# Side-chain chemistry at a nanobody interface with a DUF1573 protein

A surface that mixes charge, exposed backbone and small hydrophobic patches poses a problem for a binder, which must cover the nonpolar parts while replacing the water it strips from the polar ones. The DUF1573 domain-containing protein from Reichenbachiella presents such a site. Its strands carry Val26, Trp27, Phe49 and Val50 alongside Asp48, Glu82 and Lys83, while its loops contribute Ala28, Asp52, Asp54, Pro56, Lys79 and Pro80.

Target sequence: MKNVILALGLIVALSAFHMTKENSFVWAKTLHNYGQIKQGVPVSTSFDFVNDGDVPLLILSAKASCGCTVADYTKGEIKPGEKGHVRTTYNAAKTGSFQKSITVQPSVGAPVQLMIKGEVIQ

Starting nanobody (VHH): QVKLQESGGGLVQPGESLTLSCAVSVRGSTILFMGWYRQAPGKQREMVASIRSGGTAYYLDSVKGRFTVSRDNTKNTVKLQMNSLKPEDTAIYYCNAIVRRGDDLNQYWGQGTQVTVSS

This is the structural model for those sequences.
């Protein structure tokens, strides 16, 4: 019993040393402030990242919190050390302050929240 | 400015080895990843190997066990040791660096160096 417990403990410890880094985005920014922008003139920004994980990943979706924002993203497999992006376009149709989110769902790991903000003026 | 200079390409026979080298000239910026891509005639450019500053590397499956990427953070150089070369490895090889600059992650490319493995 005692030797079996020690053997199992050793196997678990060795397995922990082989753990991989499954999902790790390194983003240049996760918030973009447009400042003051003109009503009716769409604005765009790119949220660039590199895959700092140990496995290839896909972006499954990039969903904006409103229809006033559209998101486009790198299609296909993004290998460790490859750059990808999520490009957003905000239509600037409604005046006033805004803050909108984009939820990025990767193939592995937790969703990522990106944010845009600013103020639409006439 | 960021400049990448490749060297070490050439013509070899199957089974032979080559070492590619690339010096990255960058001012006041962090190089997150360095690596190598290749493009064969009529094909899309593909990543061959990448290496982060901490030394962990990733390889294309078809080159694992034959190619080794390494970097020297003091000289900002990346090398690709290519062993057991095959005709399928014939391509233009491009040095690549991903550099953080403020709110941007910029990807820079070398001019490319030809590797030809004759049949």

Residues are numbered sequentially along each chain, without an antibody numbering scheme. Nothing here is measured in the laboratory: every structure and outcome is computed. Each mutant is made from the best design so far and compared with it.

## Thr56Ser

Thr56Ser is predicted to improve on the starting design, and it is carried forward. Neither threonine nor serine at this CDR2 position makes a steady contact with the target, so the contacts do not explain the benefit of removing a methyl group.

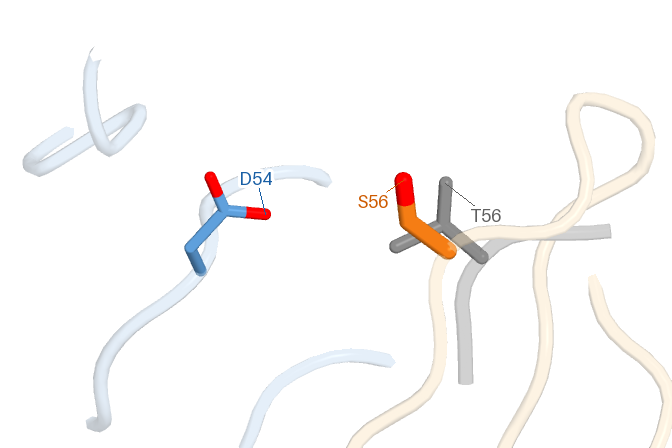
Thr56Ser near target Asp54, with the old side chain in gray, the new one in orange and target residues in blue. Here and below, any dashes link polar atoms that lie close in one sampled model; only those that persist from model to model count as bonds in the text.

## Leu105Tyr

Modelling Leu105Tyr suggests far poorer binding, and leucine stays. In CDR3, Leu105 rests against target Ala28 and Phe49 while its backbone hydrogen-bonds to target Lys83. With tyrosine, no reliable complex emerges. Either the larger ring or its polar hydroxyl could be unsuited to this patch.

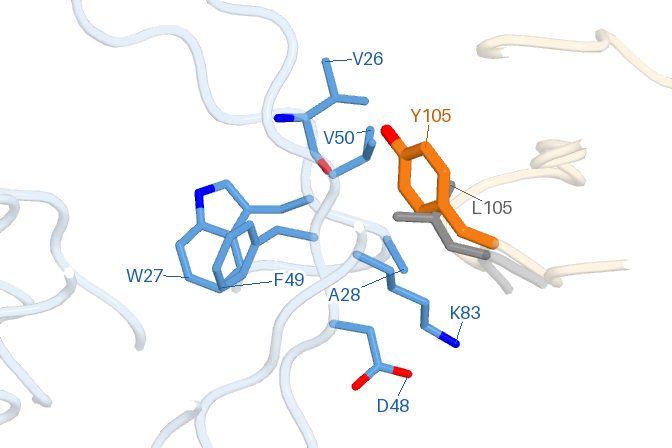
Leu105Tyr, laid onto the earlier design's pose, with target residues including Ala28, Phe49 and Lys83.

## Phe33Leu

In the Phe33Leu mutant, the binder's predicted hold is much weaker, and the mutation is dropped. Phe33, in CDR1, lies against target Val50, Asp52 and Gly81. Leucine leaves the binder without a dependable placement, which suggests that hydrophobicity alone is insufficient here.

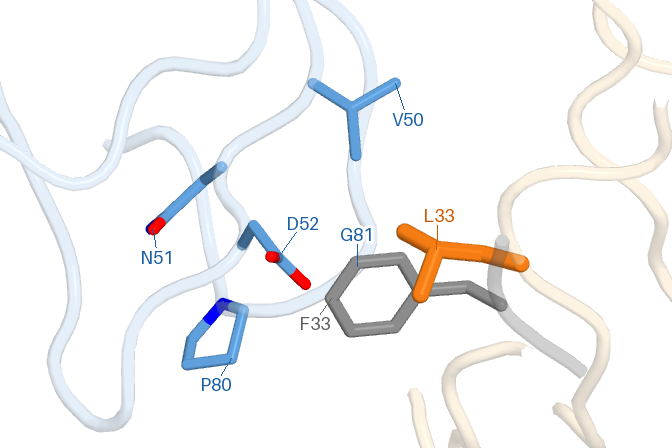
Phe33Leu beside target Val50, Asp52 and Gly81.

## Asp103Trp

According to the structural model, Asp103Trp leaves binding about the same, so aspartate is retained. This CDR3 residue only grazes target Ala28, and tryptophan merely brushes Ala28 and Lys29. Tolerance of so different a side chain suggests a position at the rim of the interface.

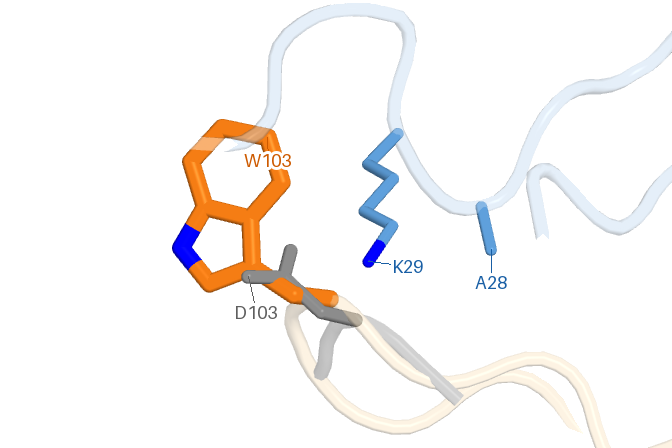
Asp103Trp beside target Ala28 and Lys29.

## Tyr58Phe

With Tyr58Phe, recognition of the target is expected to deteriorate, and tyrosine is kept. Both rings at this CDR2 position lie against target Pro56, Lys79 and Pro80, a natural arrangement for aromatics beside prolines. The hydroxyl appears to contribute something, though the unchanged contacts do not reveal what.

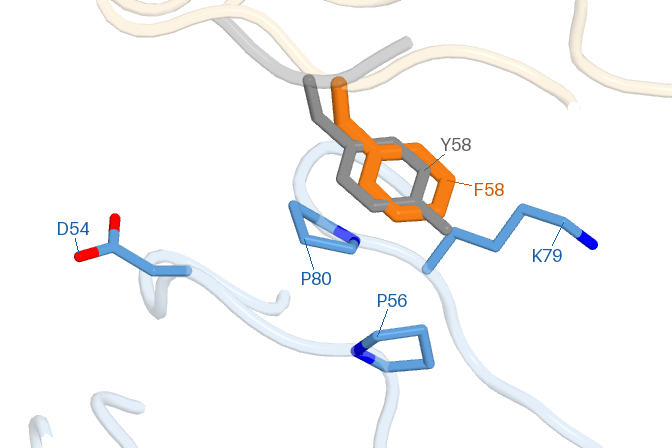
Tyr58Phe among target Asp54, Pro56, Lys79 and Pro80.

## Tyr58Gly

Tyr58Gly is a large predicted regression from the best design so far and is discarded. Glycine removes the whole side chain that covers target Pro56, Lys79 and Pro80, and the model finds no convincing complex. Since phenylalanine costs less, the ring probably supplies much of this position's value.

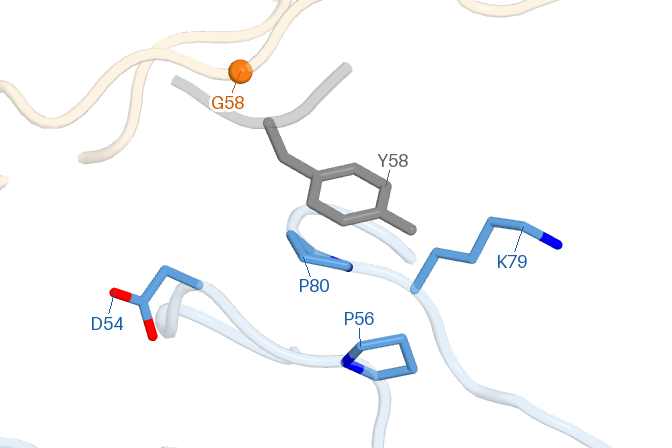
Tyr58Gly among target Asp54, Pro56, Lys79 and Pro80.

## Tyr58Asp

The calculation for Tyr58Asp points to much poorer binding, so Tyr58 remains. Aspartate might in principle pair with target Lys79, yet no trustworthy arrangement results. A short, charged side chain presumably cannot replace a ring against the two prolines, and nearby target Asp54 may repel it.

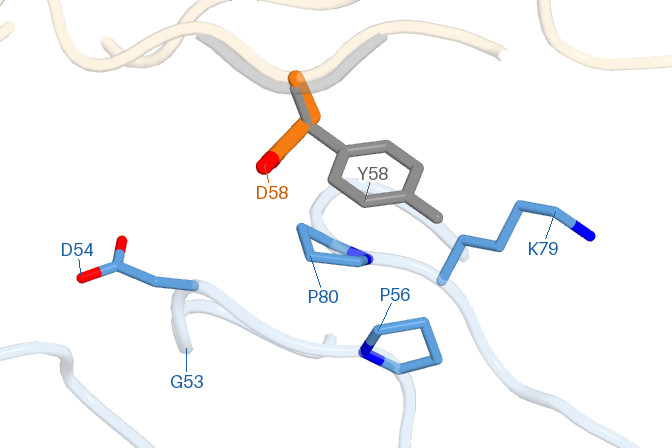
Tyr58Asp, laid onto the earlier design's pose, with target residues including Asp54, Pro56, Lys79 and Pro80.

## Arg52Thr

In the Arg52Thr mutant, the modelled grip on the target is far weaker, and arginine is retained. Although it sits near the like charge of target Lys21, this CDR2 arginine forms salt bridges with target Asp52 and Asp54 and hydrogen-bonds to the backbone of Asp52 and Gly53. Threonine has neither the reach nor the charge for that network, which plausibly explains why the binder's placement becomes uncertain.

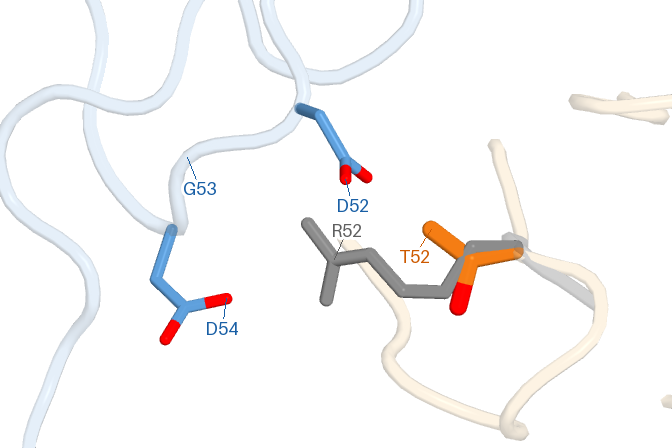
Arg52Thr, laid onto the earlier design's pose, beside target Asp52, Gly53 and Asp54.

## Phe33Gln

The structural model has Phe33Gln sharply decreasing binding, and it is set aside. A flexible amide replaces the ring against target Val50, Asp52 and Gly81, and no credible complex is obtained. Two medium-sized replacements, one nonpolar and one polar, thus fare alike, perhaps because neither reproduces the flat face of phenylalanine.

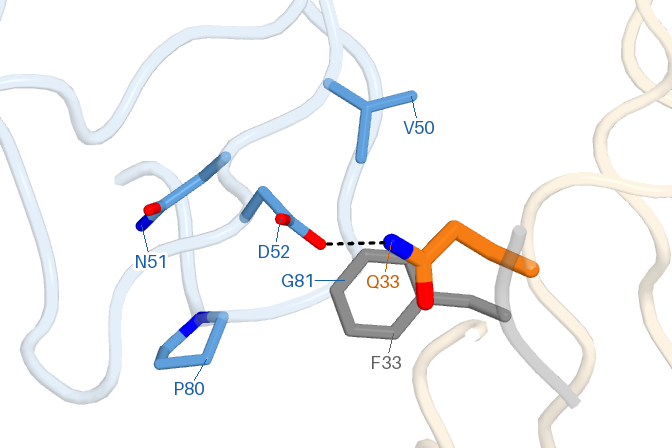
Phe33Gln beside target Val50, Asp52 and Gly81.

## Ser50Asp

Should Ser50Asp be made, predicted recognition falls steeply, so serine stays. In CDR2, Ser50 hydrogen-bonds to the backbone of target Pro80, whereas the mutant has no well-defined bound position. Proline offers only a carbonyl oxygen for such a bond, and a charged aspartate cannot donate to it. Repulsion from target Glu82 may add to the cost.

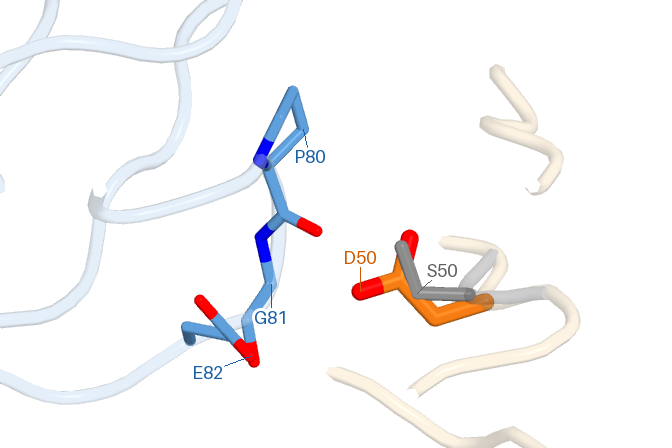
Ser50Asp, laid onto the earlier design's pose, beside target Pro80, Gly81 and Glu82.

## Leu105Phe

Leu105Phe is a predicted improvement and joins Thr56Ser in the best design so far. Where leucine touches target Ala28 and Phe49, the ring also reaches Val26, Trp27, Asp48 and Val50. Its backbone keeps the hydrogen bond to target Lys83 and adds one to Asp48.

Elsewhere, binder Tyr37 gains a hydrogen bond to target Glu82, and binder Asp103 meets target Lys29. Binder Arg100 settles against target Ala28 but loses its bond to the Trp27 backbone. Fuller coverage of the hydrophobic patch is the likely benefit, which points to the hydroxyl as tyrosine's liability.

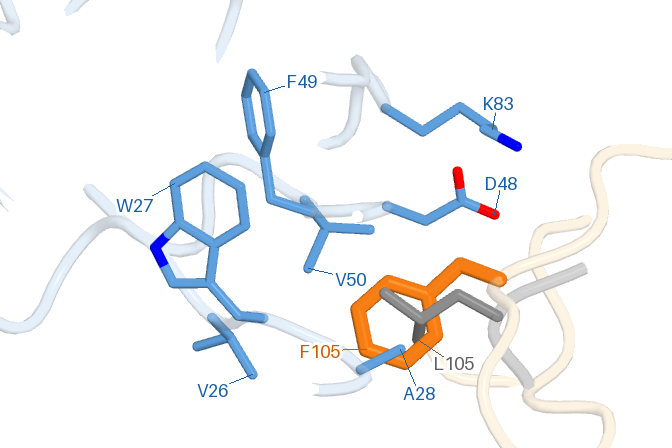
Leu105Phe among target Val26, Trp27, Ala28, Asp48, Phe49, Val50 and Lys83.

## Arg52His

Modelling Arg52His indicates far poorer binding, and the mutation is not adopted. The binder takes up a different pose, with histidine touching target Pro56 and Glu77 and hydrogen-bonding to the latter. Arginine's links to target Asp52, Gly53 and Asp54 are gone. Like threonine, the shorter and mostly neutral histidine seems unable to anchor this acidic loop.

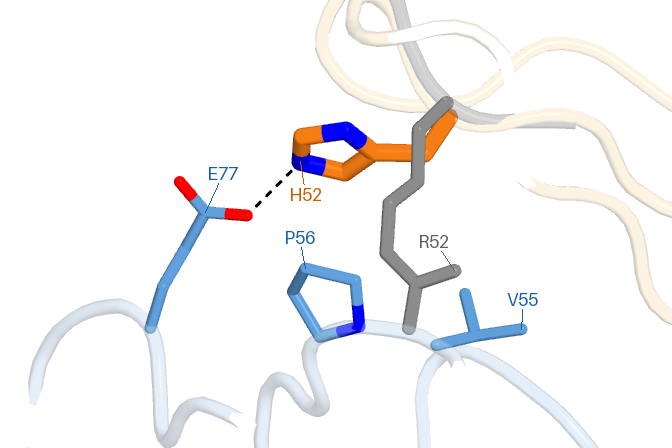
Arg52His, with the old binder laid onto the new pose, beside target Val55, Pro56 and Glu77.

## Arg100Gln

In the Arg100Gln mutant, the computed hold is much weaker, so arginine is kept. Arg100, in CDR3, lies against target Ala28 and hydrogen-bonds to its backbone, while glutamine makes only glancing contact. The bond between binder Tyr37 and target Glu82 also disappears, suggesting that arginine's reach helps seat the wider interface.

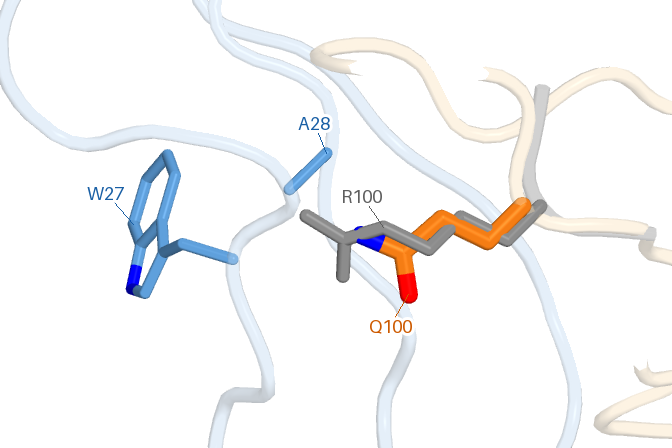
Arg100Gln beside target Trp27 and Ala28.

## Phe33Ser

According to the structural model, Phe33Ser greatly increases binding, and it is carried forward. Serine gives up the ring's contacts with target Val50 and Asp52 but stays against Gly81 and hydrogen-bonds to its backbone. Binder Leu32 now covers target Val50, and binder Arg52 presses against target Asp52 and Gly81. Binder Met47 loses contact with target Gly81, and Arg100 no longer packs against target Ala28.

Serine may be small enough to let its neighbours close in while supplying a well-placed hydroxyl. Leucine and glutamine would offer neither that room nor the ring's surface, although they are tested only before Phe105 is present.

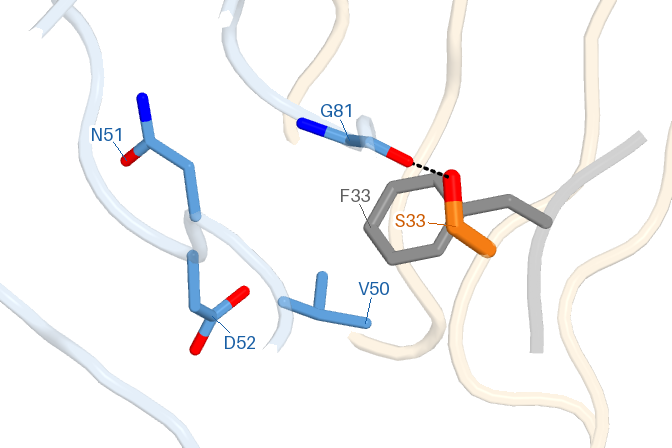
Phe33Ser beside target Val50, Asn51, Asp52 and Gly81.

## Phe105Leu

With the reversion Phe105Leu, recognition is expected to deteriorate, and phenylalanine stays. Leucine touches target Ala28, Asp48, Phe49 and Lys83 and keeps the backbone bond to Lys83, but loses Val26, Trp27, Val50 and the backbone bond to Asp48. Binder Arg100 regains its packing against target Ala28, while binder Arg52 loses its salt bridge to target Asp52. The ring's broader coverage appears to matter with Ser33 present too.

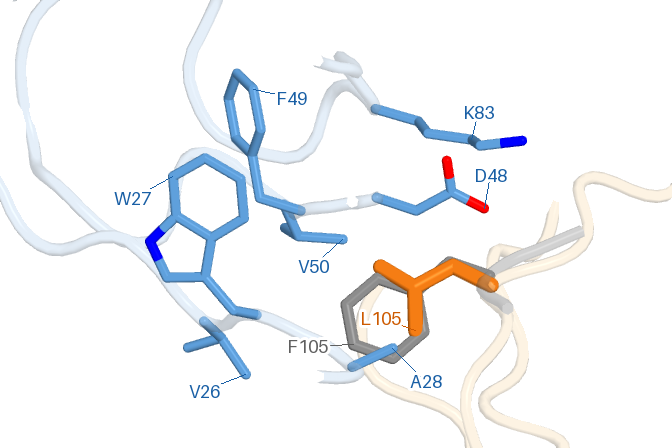
Phe105Leu among target Val26, Trp27, Ala28, Asp48, Phe49, Val50 and Lys83.

## Phe105Tyr

Phe105Tyr is a large predicted regression and is discarded. One added hydroxyl on the ring that spans target Val26, Trp27, Phe49 and Val50 leaves the model unable to place the binder reliably. Tyrosine behaves this way in both backgrounds, probably because its hydroxyl is crowded or buried without a partner.

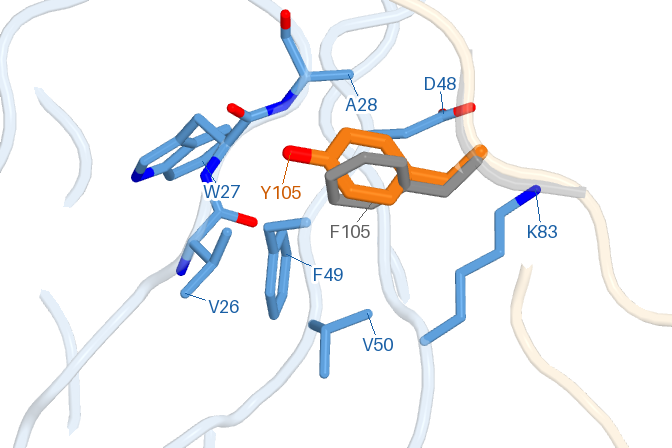
Phe105Tyr, laid onto the earlier design's pose, with target residues including Val26, Trp27, Phe49 and Val50.

## What the target asks of a binder

The best design overall combines Phe33Ser, Thr56Ser and Leu105Phe. Its interface is modelled with confidence, and its predicted binding is far better than that of the starting nanobody.

Final sequence: QVKLQESGGGLVQPGESLTLSCAVSVRGSTILSMGWYRQAPGKQREMVASIRSGGSAYYLDSVKGRFTVSRDNTKNTVKLQMNSLKPEDTAIYYCNAIVRRGDDFNQYWGQGTQVTVSS

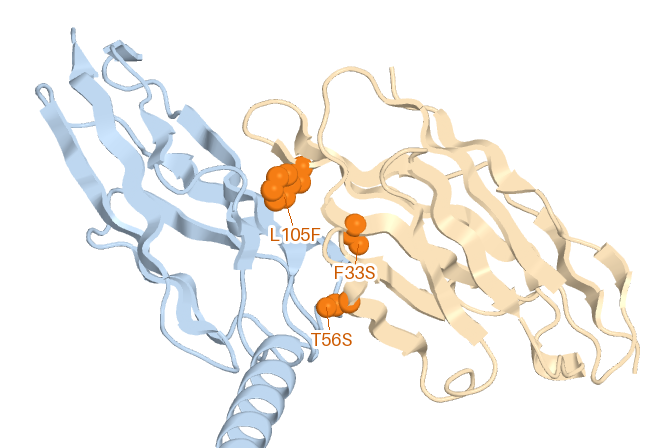
The whole final complex, with the target in pale blue, the binder in pale orange and side chains that differ from the start as orange spheres.

The predictions favor phenylalanine at binder position 105 for the hydrophobic patch around target Phe49, and tyrosine at 58 against target Pro56, Lys79 and Pro80. They favor arginine at 52 for the acidic loop and at 100 for the backbone of target Ala28. Serines at 33 and 50 suit the exposed backbone of target Gly81 and Pro80. Serine is also preferred at 56, for reasons that remain unclear, and position 103 tolerates tryptophan without benefit. Binder Leu32, Tyr37, Met47 and Ile98 contribute contacts but are untested, as is Asp104, which lies near the like charge of target Asp48.

The same predictions argue against tyrosine at 105, shorter replacements for either arginine, aspartate at 50 or 58, loss of the ring at 58, and leucine or glutamine at 33. Apparently conservative swaps deserve particular care, since an aromatic hydroxyl is favored at position 58 and strongly disfavored at 105.